Side-chain chemistry of a nanobody against ribosomal protein bS20

A helical surface that mixes small hydrophobic side chains with polar and charged ones poses an awkward chemical problem. A binder has to shield the nonpolar atoms from water without burying a charge or a hydrogen-bonding group that has no partner. Here the surface belonged to the small ribosomal subunit protein bS20 from Chloroflexota, and the binder was a nanobody (VHH). Every structure and outcome described was computed, and none came from a binding measurement.

Target sequence: MPAKKTHKQSVKRNERNHSVLSNTRSIVANARKDLASGDRDTAVESVRLAMRVLDRAVQKGILHKKNASRRKSRLAIHLNNM

Starting nanobody: QVQLVESGGGVVQPGRSLRLSCAASGFTGPIHFMGWYRQAPGKQRELVARILILFDIKNYADSVKGRFTISRDNSKNTMYLQMNSLKPEDTAVYYCAATEDILRPINFDHWGQGTQVTVSS

Predicted complex (target, then binder):
Amino acid sequence: MPAKKTHKQSVKRNERNHSVLSNTRSIVANARKDLASGDRDTAVESVRLAMRVLDRAVQKGILHKKNASRRKSRLAIHLNNM
Amino acid sequence: QVQLVESGGGVVQPGRSLRLSCAASGFTGPIHFMGWYRQAPGKQRELVARILILFDIKNYADSVKGRFTISRDNSKNTMYLQMNSLKPEDTAVYYCAATEDILRPINFDHWGQGTQVTVSS
């Protein structure tokens, strides 16, 4: 028997999901900025954070696995070419 | 006004445990990162543990992995550091740090006063 949900619970979940997605995008964008800066030590840390955030967003069901994998692969390639 | 208040420091024998607490107040928006730093005499301040709160993502210094655990109270802006199997090299002033800025994960802008931890026989 499925659990009942109220409108208030649905609105709160949607706000949390938006926050997770918005923050994920910001963290990935920051990693891209650090990659462009040429400071490899800084970029390593921000890329590592971005990858963990992408994985967590997939675990939360907010980001599709293939989308996250593509973004992680592109970040790894950029970091390797520094 | 923003305040971070550490507690739980003290003097303990090697192999013992301590639990540090950090109470955060006065923030007007969500705190994105909290962390523990330490500074031993004559050394630079170093990251011990950090948590990205919304994602529950935790990072630890290699020297404390497996011995220290960062956590927080889900209902409060209170962070903890459980320090097990303490060693003399863990002796330092431990600082709580926080930031509301998700884009600056290593540049914390709010700091506590520090609490002394001394591991000595």
């Amino acid at each position: 028997m499925p659990a009942k949900k109220t409108h208030k619970q649905s609105v709160k979940r949607n706000e949390r999901n938006h926050s997770v997605l918005s923050n994920t995008r910001s963290i990935v964008a920051n990693a891209r900025k650090d990659l462009a800066s040429g400071d490899r030590d800084t970029a390593v840390e921000s890329v590592r954070l971005a990858m963990r955030v992408l994985d967590r967003a997939v675990q939360k069901g907010i980001l599709h696995k293939k989308n996250a994998s593509r973004r992680k692969s592109r970040l790894a390639i950029h970091l390797n070419n520094m | 006004q923003v305040q971070l208040v550490e507690s739980g420091g003290g003097v303990v024998q090697p192999g013992r445990s301590l639990r540090l607490s950090c109470a955060a107040s006065g923030f007007t928006g969500p705190i994105h990162f909290m962390g523990w730093y330490r500074q031993a005499p004559g050394k630079q301040r170093e990251l011990v543990a950090r948590i990205l709160i919304l994602f529950d993502i935790k990072n630890y210094a290699d020297s404390v992995k497996g011995r220290f655990t960062i956590s927080r109270d889900n209902s409060k802006n209170t962070m903890y550091l459980q320090m097990n199997s303490l060693k003399p090299e863990d002796t330092a002033v431990y600082y709580c740090a926080a930031t509301e800025d998700i884009l600056r994960p290593i540049n914390f802008d709010h700091w506590g006063q520090g609490t002394q931890v001394t591991v000595s026989s």

Residues are numbered sequentially along each chain, without an antibody numbering scheme. In the starting model, the nanobody's CDR2 loop set L54 and F55 around target V20 and N23, while F55 and I57 lay against target V53 and R56. The backbone of that loop formed hydrogen bonds with target R52 and R56. From CDR3, I102 met target N23 and I27, L103 met target S26 and N30, and P105 rested on target L49. Each candidate was made from, and compared with, the best design up to that point, called the parent. All substitutions were in the nanobody.

1. F33M+L54F lowered predicted affinity. In the parent, F33 of CDR1 only grazed target L49, whereas L54 of CDR2 sat against target S19, V20 and N23. The candidate could not be placed reliably on the target, so its new contacts were unknown. A phenyl ring may have been too bulky for the leucine's place, but the effects of the two substitutions could not be separated.

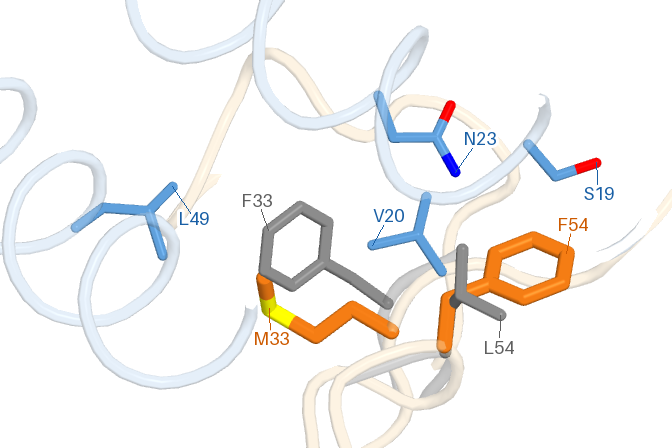
F33M+L54F near target S19, V20, N23 and L49, with old side chains in gray, new ones in orange and target residues in blue. These views use one predicted model apiece and draw its polar contacts as dashes; the text counts only contacts that most of the models share.

2. With L52Y+I57T, predicted affinity was much lower. Both positions lay in CDR2, where L52 had brushed target L49 and V53, and I57 had nestled against target R52, V53 and R56. No dependable binding geometry emerged. Tyrosine added bulk at one position while threonine removed nonpolar surface at the other, and either could have caused the loss.

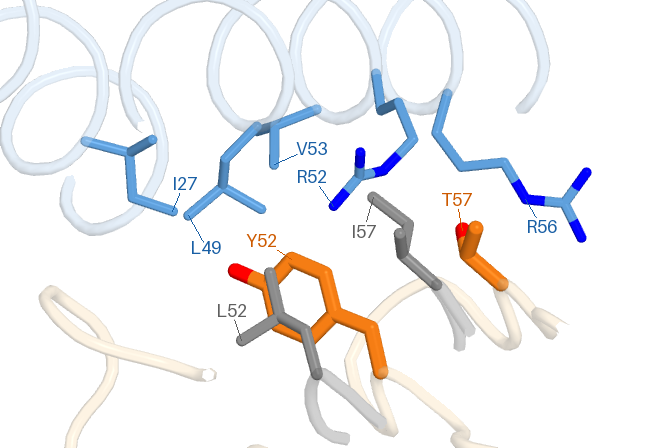
L52Y+I57T with target I27, L49, R52, V53 and R56.

3. L54H+F55H caused a large decrease in predicted affinity. These CDR2 neighbors had together covered target S19, V20, N23, V53 and R56, and the model found no convincing placement once they were replaced. Histidine is more polar than either original residue and was probably a poor cover for the target's valines, although neither substitution could be blamed individually.

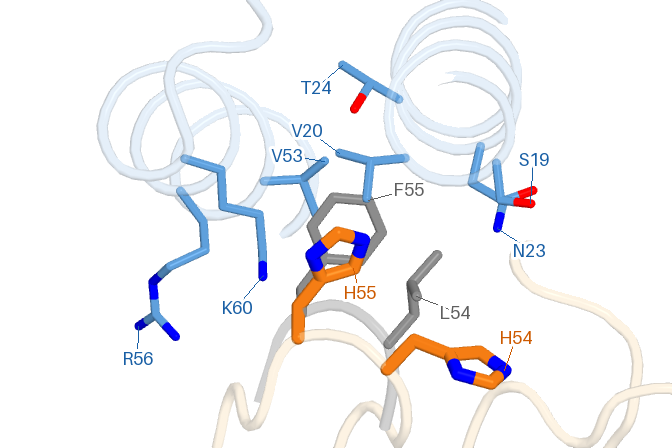
L54H+F55H superimposed on the parent's pose, with target residues including V20, N23, V53 and R56.

4. Predicted affinity fell sharply with H32Q+I57D. H32 in CDR1 had made only glancing contact with target N23, while binder I57 had lain against target R52, V53 and R56. The candidate's position on the target was uncertain. Loss of the more closely packed isoleucine seemed the likelier cause, but this pair alone could not establish that.

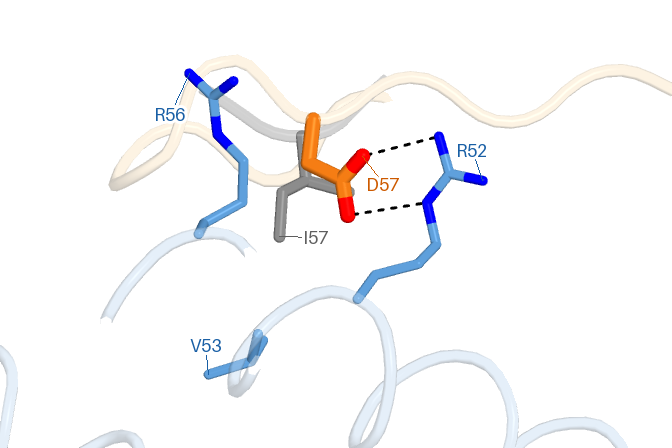
The I57D substitution of this pair, beside target R52, V53 and R56.

5. F33I+I57Y gave a far lower predicted affinity. It replaced the light touch of binder F33 on target L49 and the packing of binder I57 around target V53, and it yielded no trustworthy complex. Tyrosine can stack against arginine, but its long, flat ring may not have fitted where a compact aliphatic group had sat. A contribution from F33I remained possible.

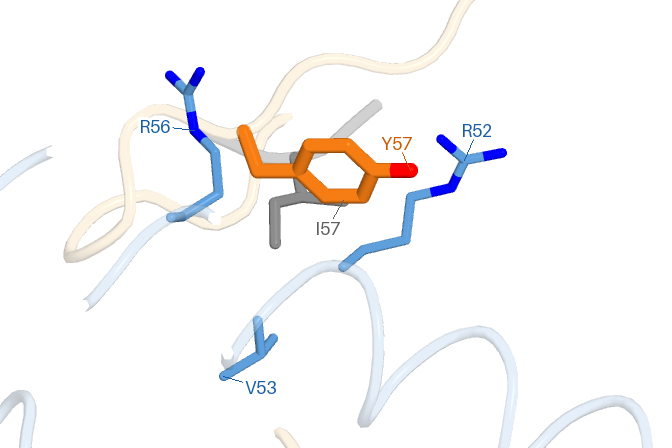
The I57Y substitution of this pair, beside target R52, V53 and R56.

6. L54V on its own greatly decreased predicted affinity. Leucine had reached target S19, V20 and N23, and with valine the nanobody had no well-defined placement. Valine is also hydrophobic, but it is shorter and branches closer to the backbone. The result suggested that reach and shape mattered at this CDR2 position, beyond nonpolar character alone.

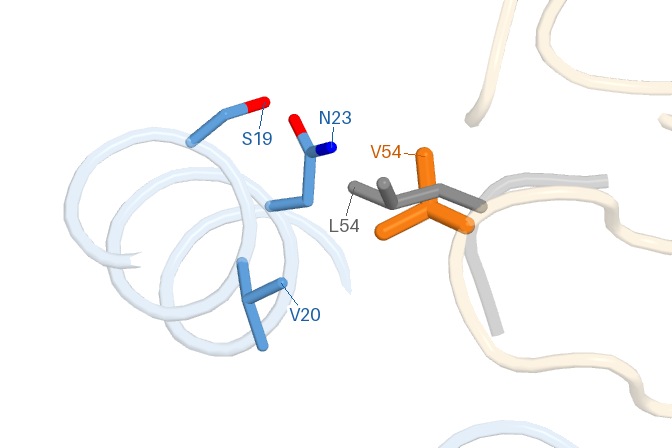
L54V next to target S19, V20 and N23.

7. For I57D alone, predicted affinity was far below the parent's. An aspartate near target R52 and R56 might look like an opportunity for salt bridges, yet no reliable bound structure resulted. Isoleucine had packed against target V53 as well as those arginines, whose stems are hydrocarbon. The site therefore appeared to need nonpolar packing despite its positive charge. This substitution was also enough to produce a large loss without the H32Q of candidate 4.

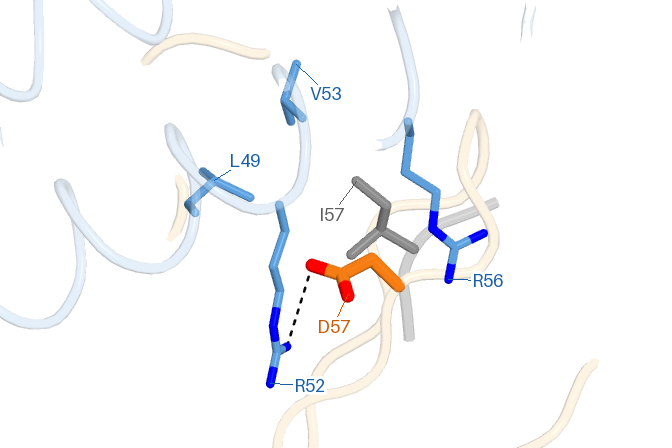
I57D among target L49, R52, V53 and R56.

8. P105F produced a large increase in predicted affinity. Proline at this CDR3 position had contacted only target L49, whereas phenylalanine kept that contact and extended to target E45 and S46. The larger ring plausibly covered helical surface that proline could not reach, and removing proline's backbone constraint may also have helped. This candidate became the parent.

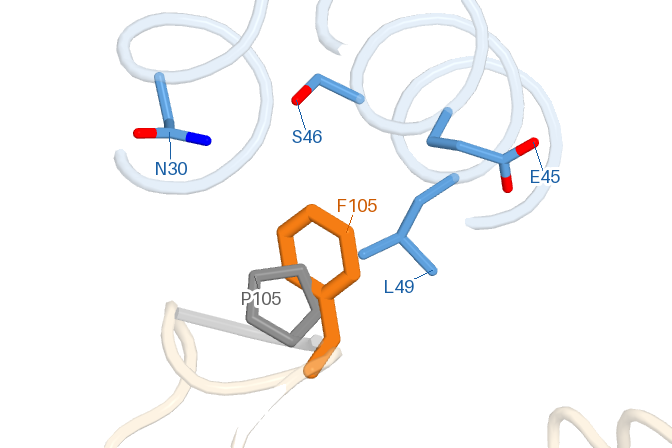
P105F with target N30, E45, S46 and L49.

9. Predicted affinity dropped steeply with I57Q. The parent's isoleucine had fitted against target R52, V53 and R56, but the glutamine variant could not be positioned with confidence. Because glutamine is neutral, negative charge was unlikely to be the whole explanation for the aspartate result. Both substitutions put a polar group where branched hydrocarbon had been.

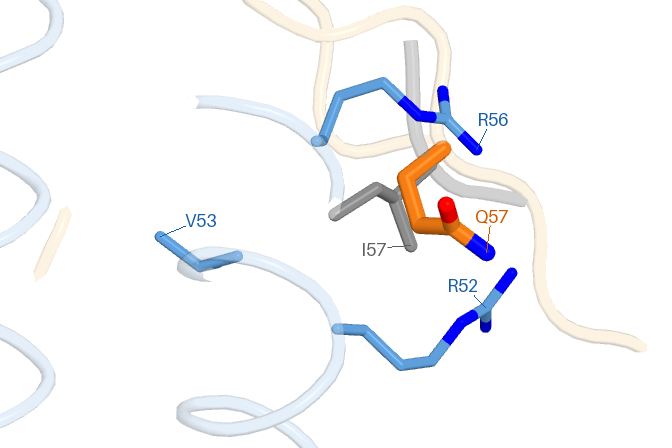
I57Q overlaid on the parent's pose, beside target R52, V53 and R56.

10. L52T left predicted affinity much lower. Binder L52 had only skimmed target I27, L49 and V53, and the candidate gave no credible complex to inspect. Such light contacts did not explain so large a loss. Leucine may have supported the shape of CDR2 or helped exclude water from the hydrophobic patch, roles that the tyrosine in candidate 2 could also have disturbed.

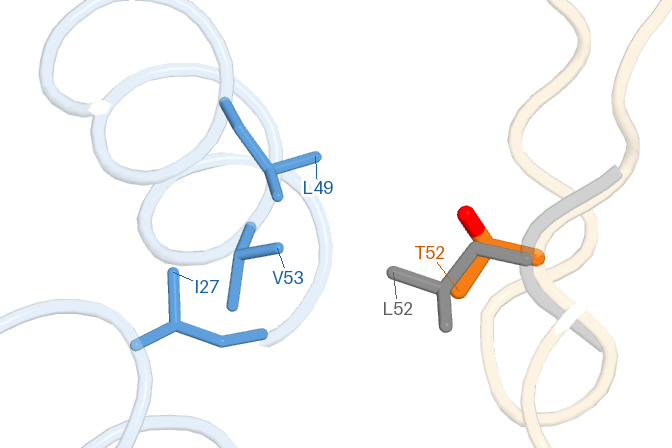
L52T placed on the parent's pose, with target I27, L49 and V53.

11. After D56W, predicted affinity was essentially unchanged. Both aspartate and tryptophan at this CDR2 position formed a backbone hydrogen bond with target R56, which probably explained why such different side chains were interchangeable. Elsewhere, binder L103 lost its packing against target I27 without an evident net cost. The parent kept D56.

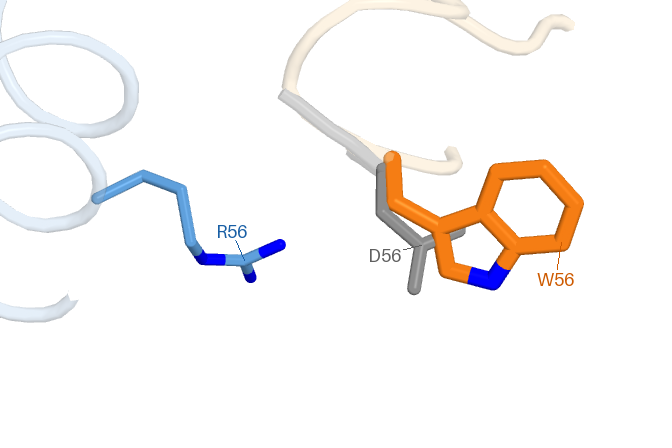
D56W alongside target R56.

12. F105Y made no appreciable difference to predicted affinity. Tyrosine preserved the ring's contacts with target S46 and L49, though not the one with target E45. The aromatic ring shared by both residues seemed to supply the useful packing, with no net benefit from the hydroxyl. Phenylalanine was retained.

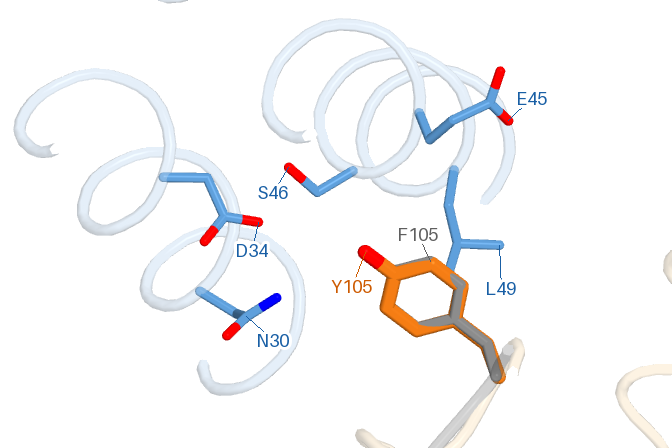
F105Y with target N30, D34, E45, S46 and L49.

13. With I57H, predicted affinity decreased greatly. The isoleucine's packing on target R52, V53 and R56 gave way to an unresolved binding arrangement. A flat, polar imidazole was presumably a poor match in both shape and chemistry, consistent with the other replacements at this position. The parent stayed as it was.

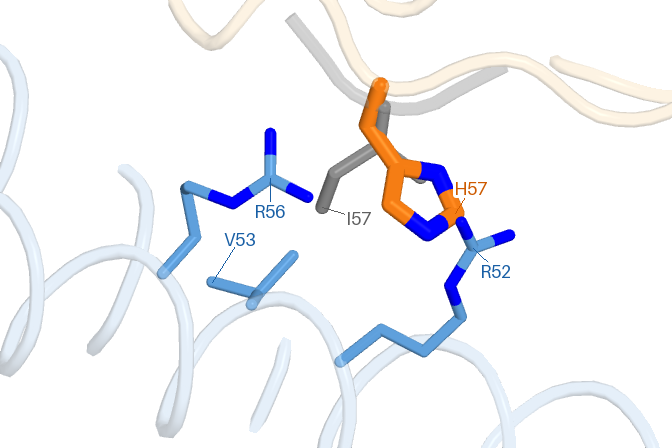
I57H mapped onto the parent's pose, near target R52, V53 and R56.

14. Predicted affinity was lower for I102M. Methionine contacted target N23 and I27 just as isoleucine had, but its CDR3 neighbor L103 no longer packed against target I27. A longer, more flexible side chain may have held the loop less well than one branched near the backbone. The lost L103 contact was not a sufficient explanation, since it had also disappeared in candidate 11 without a penalty.

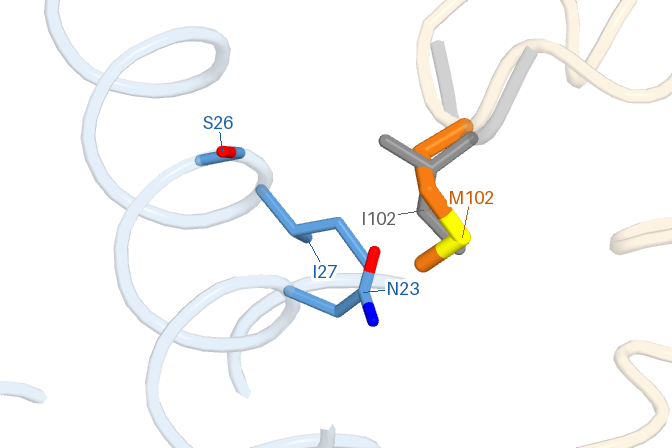
I102M beside target N23, S26 and I27.

15. I106R raised predicted affinity. Isoleucine at this CDR3 position had made no lasting contact with the target. Arginine formed salt bridges with target D34 and E45, packed along E45, and made hydrogen bonds to target S46 and the backbone of target T42. Its length and positively charged tip apparently suited an acidic patch that isoleucine could not use. The substitution was carried forward with P105F in the new parent.

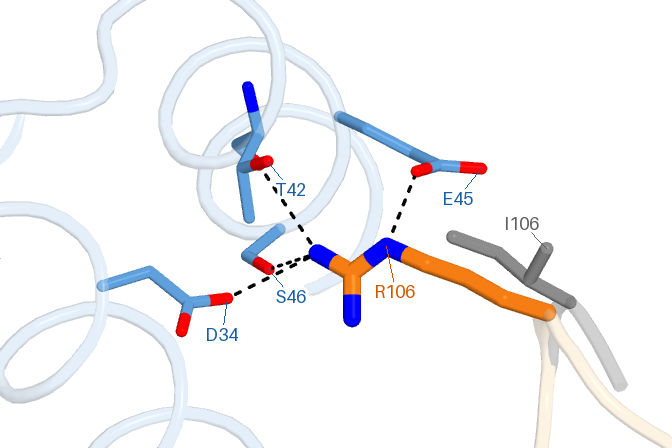
I106R with target D34, T42, E45 and S46.

16. I57T brought a large decrease in predicted affinity. This time the contacts could be read: threonine still touched target R52 but had lost the isoleucine's packing on target V53 and R56. Threonine branches as isoleucine does, yet it is shorter and carries a hydroxyl. Branching alone thus appeared insufficient, and the added CDR3 contacts did not make I57 dispensable.

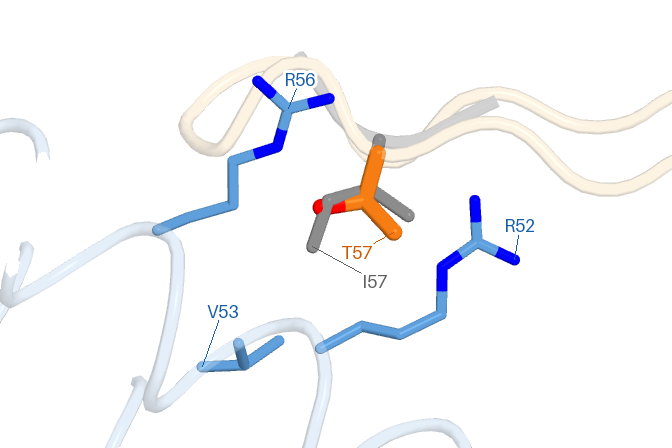
I57T beside target R52, V53 and R56.

17. Predicted affinity was higher with F33W+I102V. Tryptophan in CDR1 packed against target L49, which phenylalanine had scarcely reached, while valine in CDR3 maintained the contacts with target N23 and I27. Binder H32 gained a hydrogen bond to target N23, and binder R50 gained a salt bridge with target E45. Packing was lost between binder L54 and target N23, and between binder F105 and target S46. The interface seemed to have settled a little differently, and neither substitution could be credited alone. Both passed into the new parent.

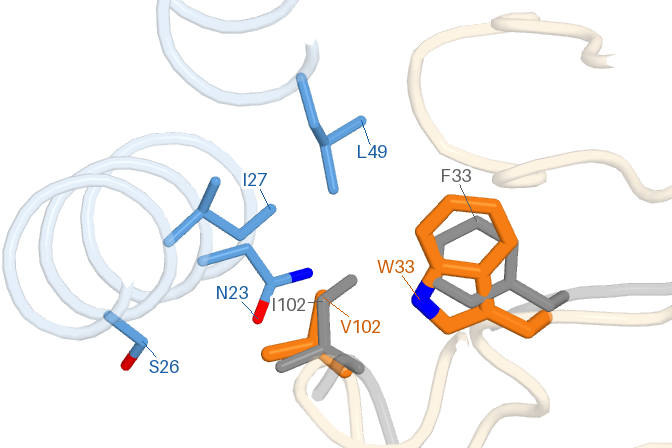
F33W+I102V with target N23, S26, I27 and L49.

18. W33V left predicted affinity about level with the parent's. Valine made no persistent target contact where tryptophan had met target L49. Other packing appeared, of binder H32 on target N23, binder L52 on target L49 and binder F105 on target I27. Meanwhile, binder L103 stopped packing on target I27, as did binder F105 and R106 on target E45. These shifts may have offset one another, and the tryptophan's contact did not appear essential. The parent was retained.

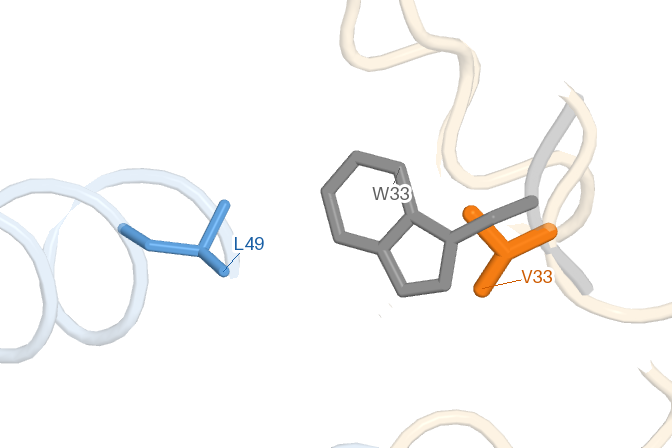
W33V near target L49.

The best design overall was candidate 17, which carried F33W+I102V+P105F+I106R relative to the starting nanobody. Its predicted affinity was much higher than that of the start, and its interface was modelled with confidence.

Final nanobody: QVQLVESGGGVVQPGRSLRLSCAASGFTGPIHWMGWYRQAPGKQRELVARILILFDIKNYADSVKGRFTISRDNSKNTMYLQMNSLKPEDTAVYYCAATEDVLRFRNFDHWGQGTQVTVSS

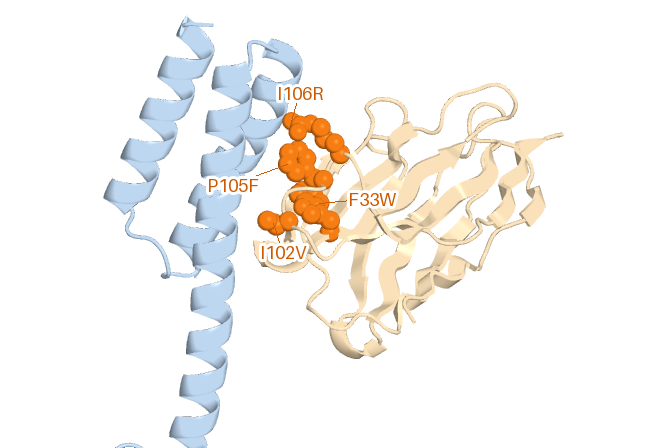
The whole final complex, with the target in pale blue, the nanobody in pale orange and the side chains that differ from the start as orange spheres.

Taken together, the predictions favored a closely fitted hydrophobic CDR2 over target V20, V53 and the adjoining arginines. Isoleucine at binder position 57 was the clearest requirement, and leucine was preferred at positions 52 and 54. Binder F55 lay in the same patch, although it was never varied alone. Backbone hydrogen bonds tied this loop to target R52, R56 and K60, and binder position 56, which engaged through its backbone, accepted either aspartate or tryptophan.

In CDR3, the predictions favored an aromatic ring at position 105 against target L49, and arginine at position 106 facing target D34 and E45. Binder position 102 appeared best served by a compact branched residue, isoleucine or valine, against target N23 and I27. Position 33 in CDR1 was more permissive, with tryptophan and valine faring alike. The binder changes to avoid, by these predictions, were polar or charged residues at 57 and probably aromatic ones too, shorter side chains at 52 or 54, paired histidines at 54 and 55, and methionine at 102. Adding a complementary charge raised predicted affinity at the target's acidic patch, where no steady contact had to be given up, but lowered it beside the target's arginines, where it replaced hydrophobic packing.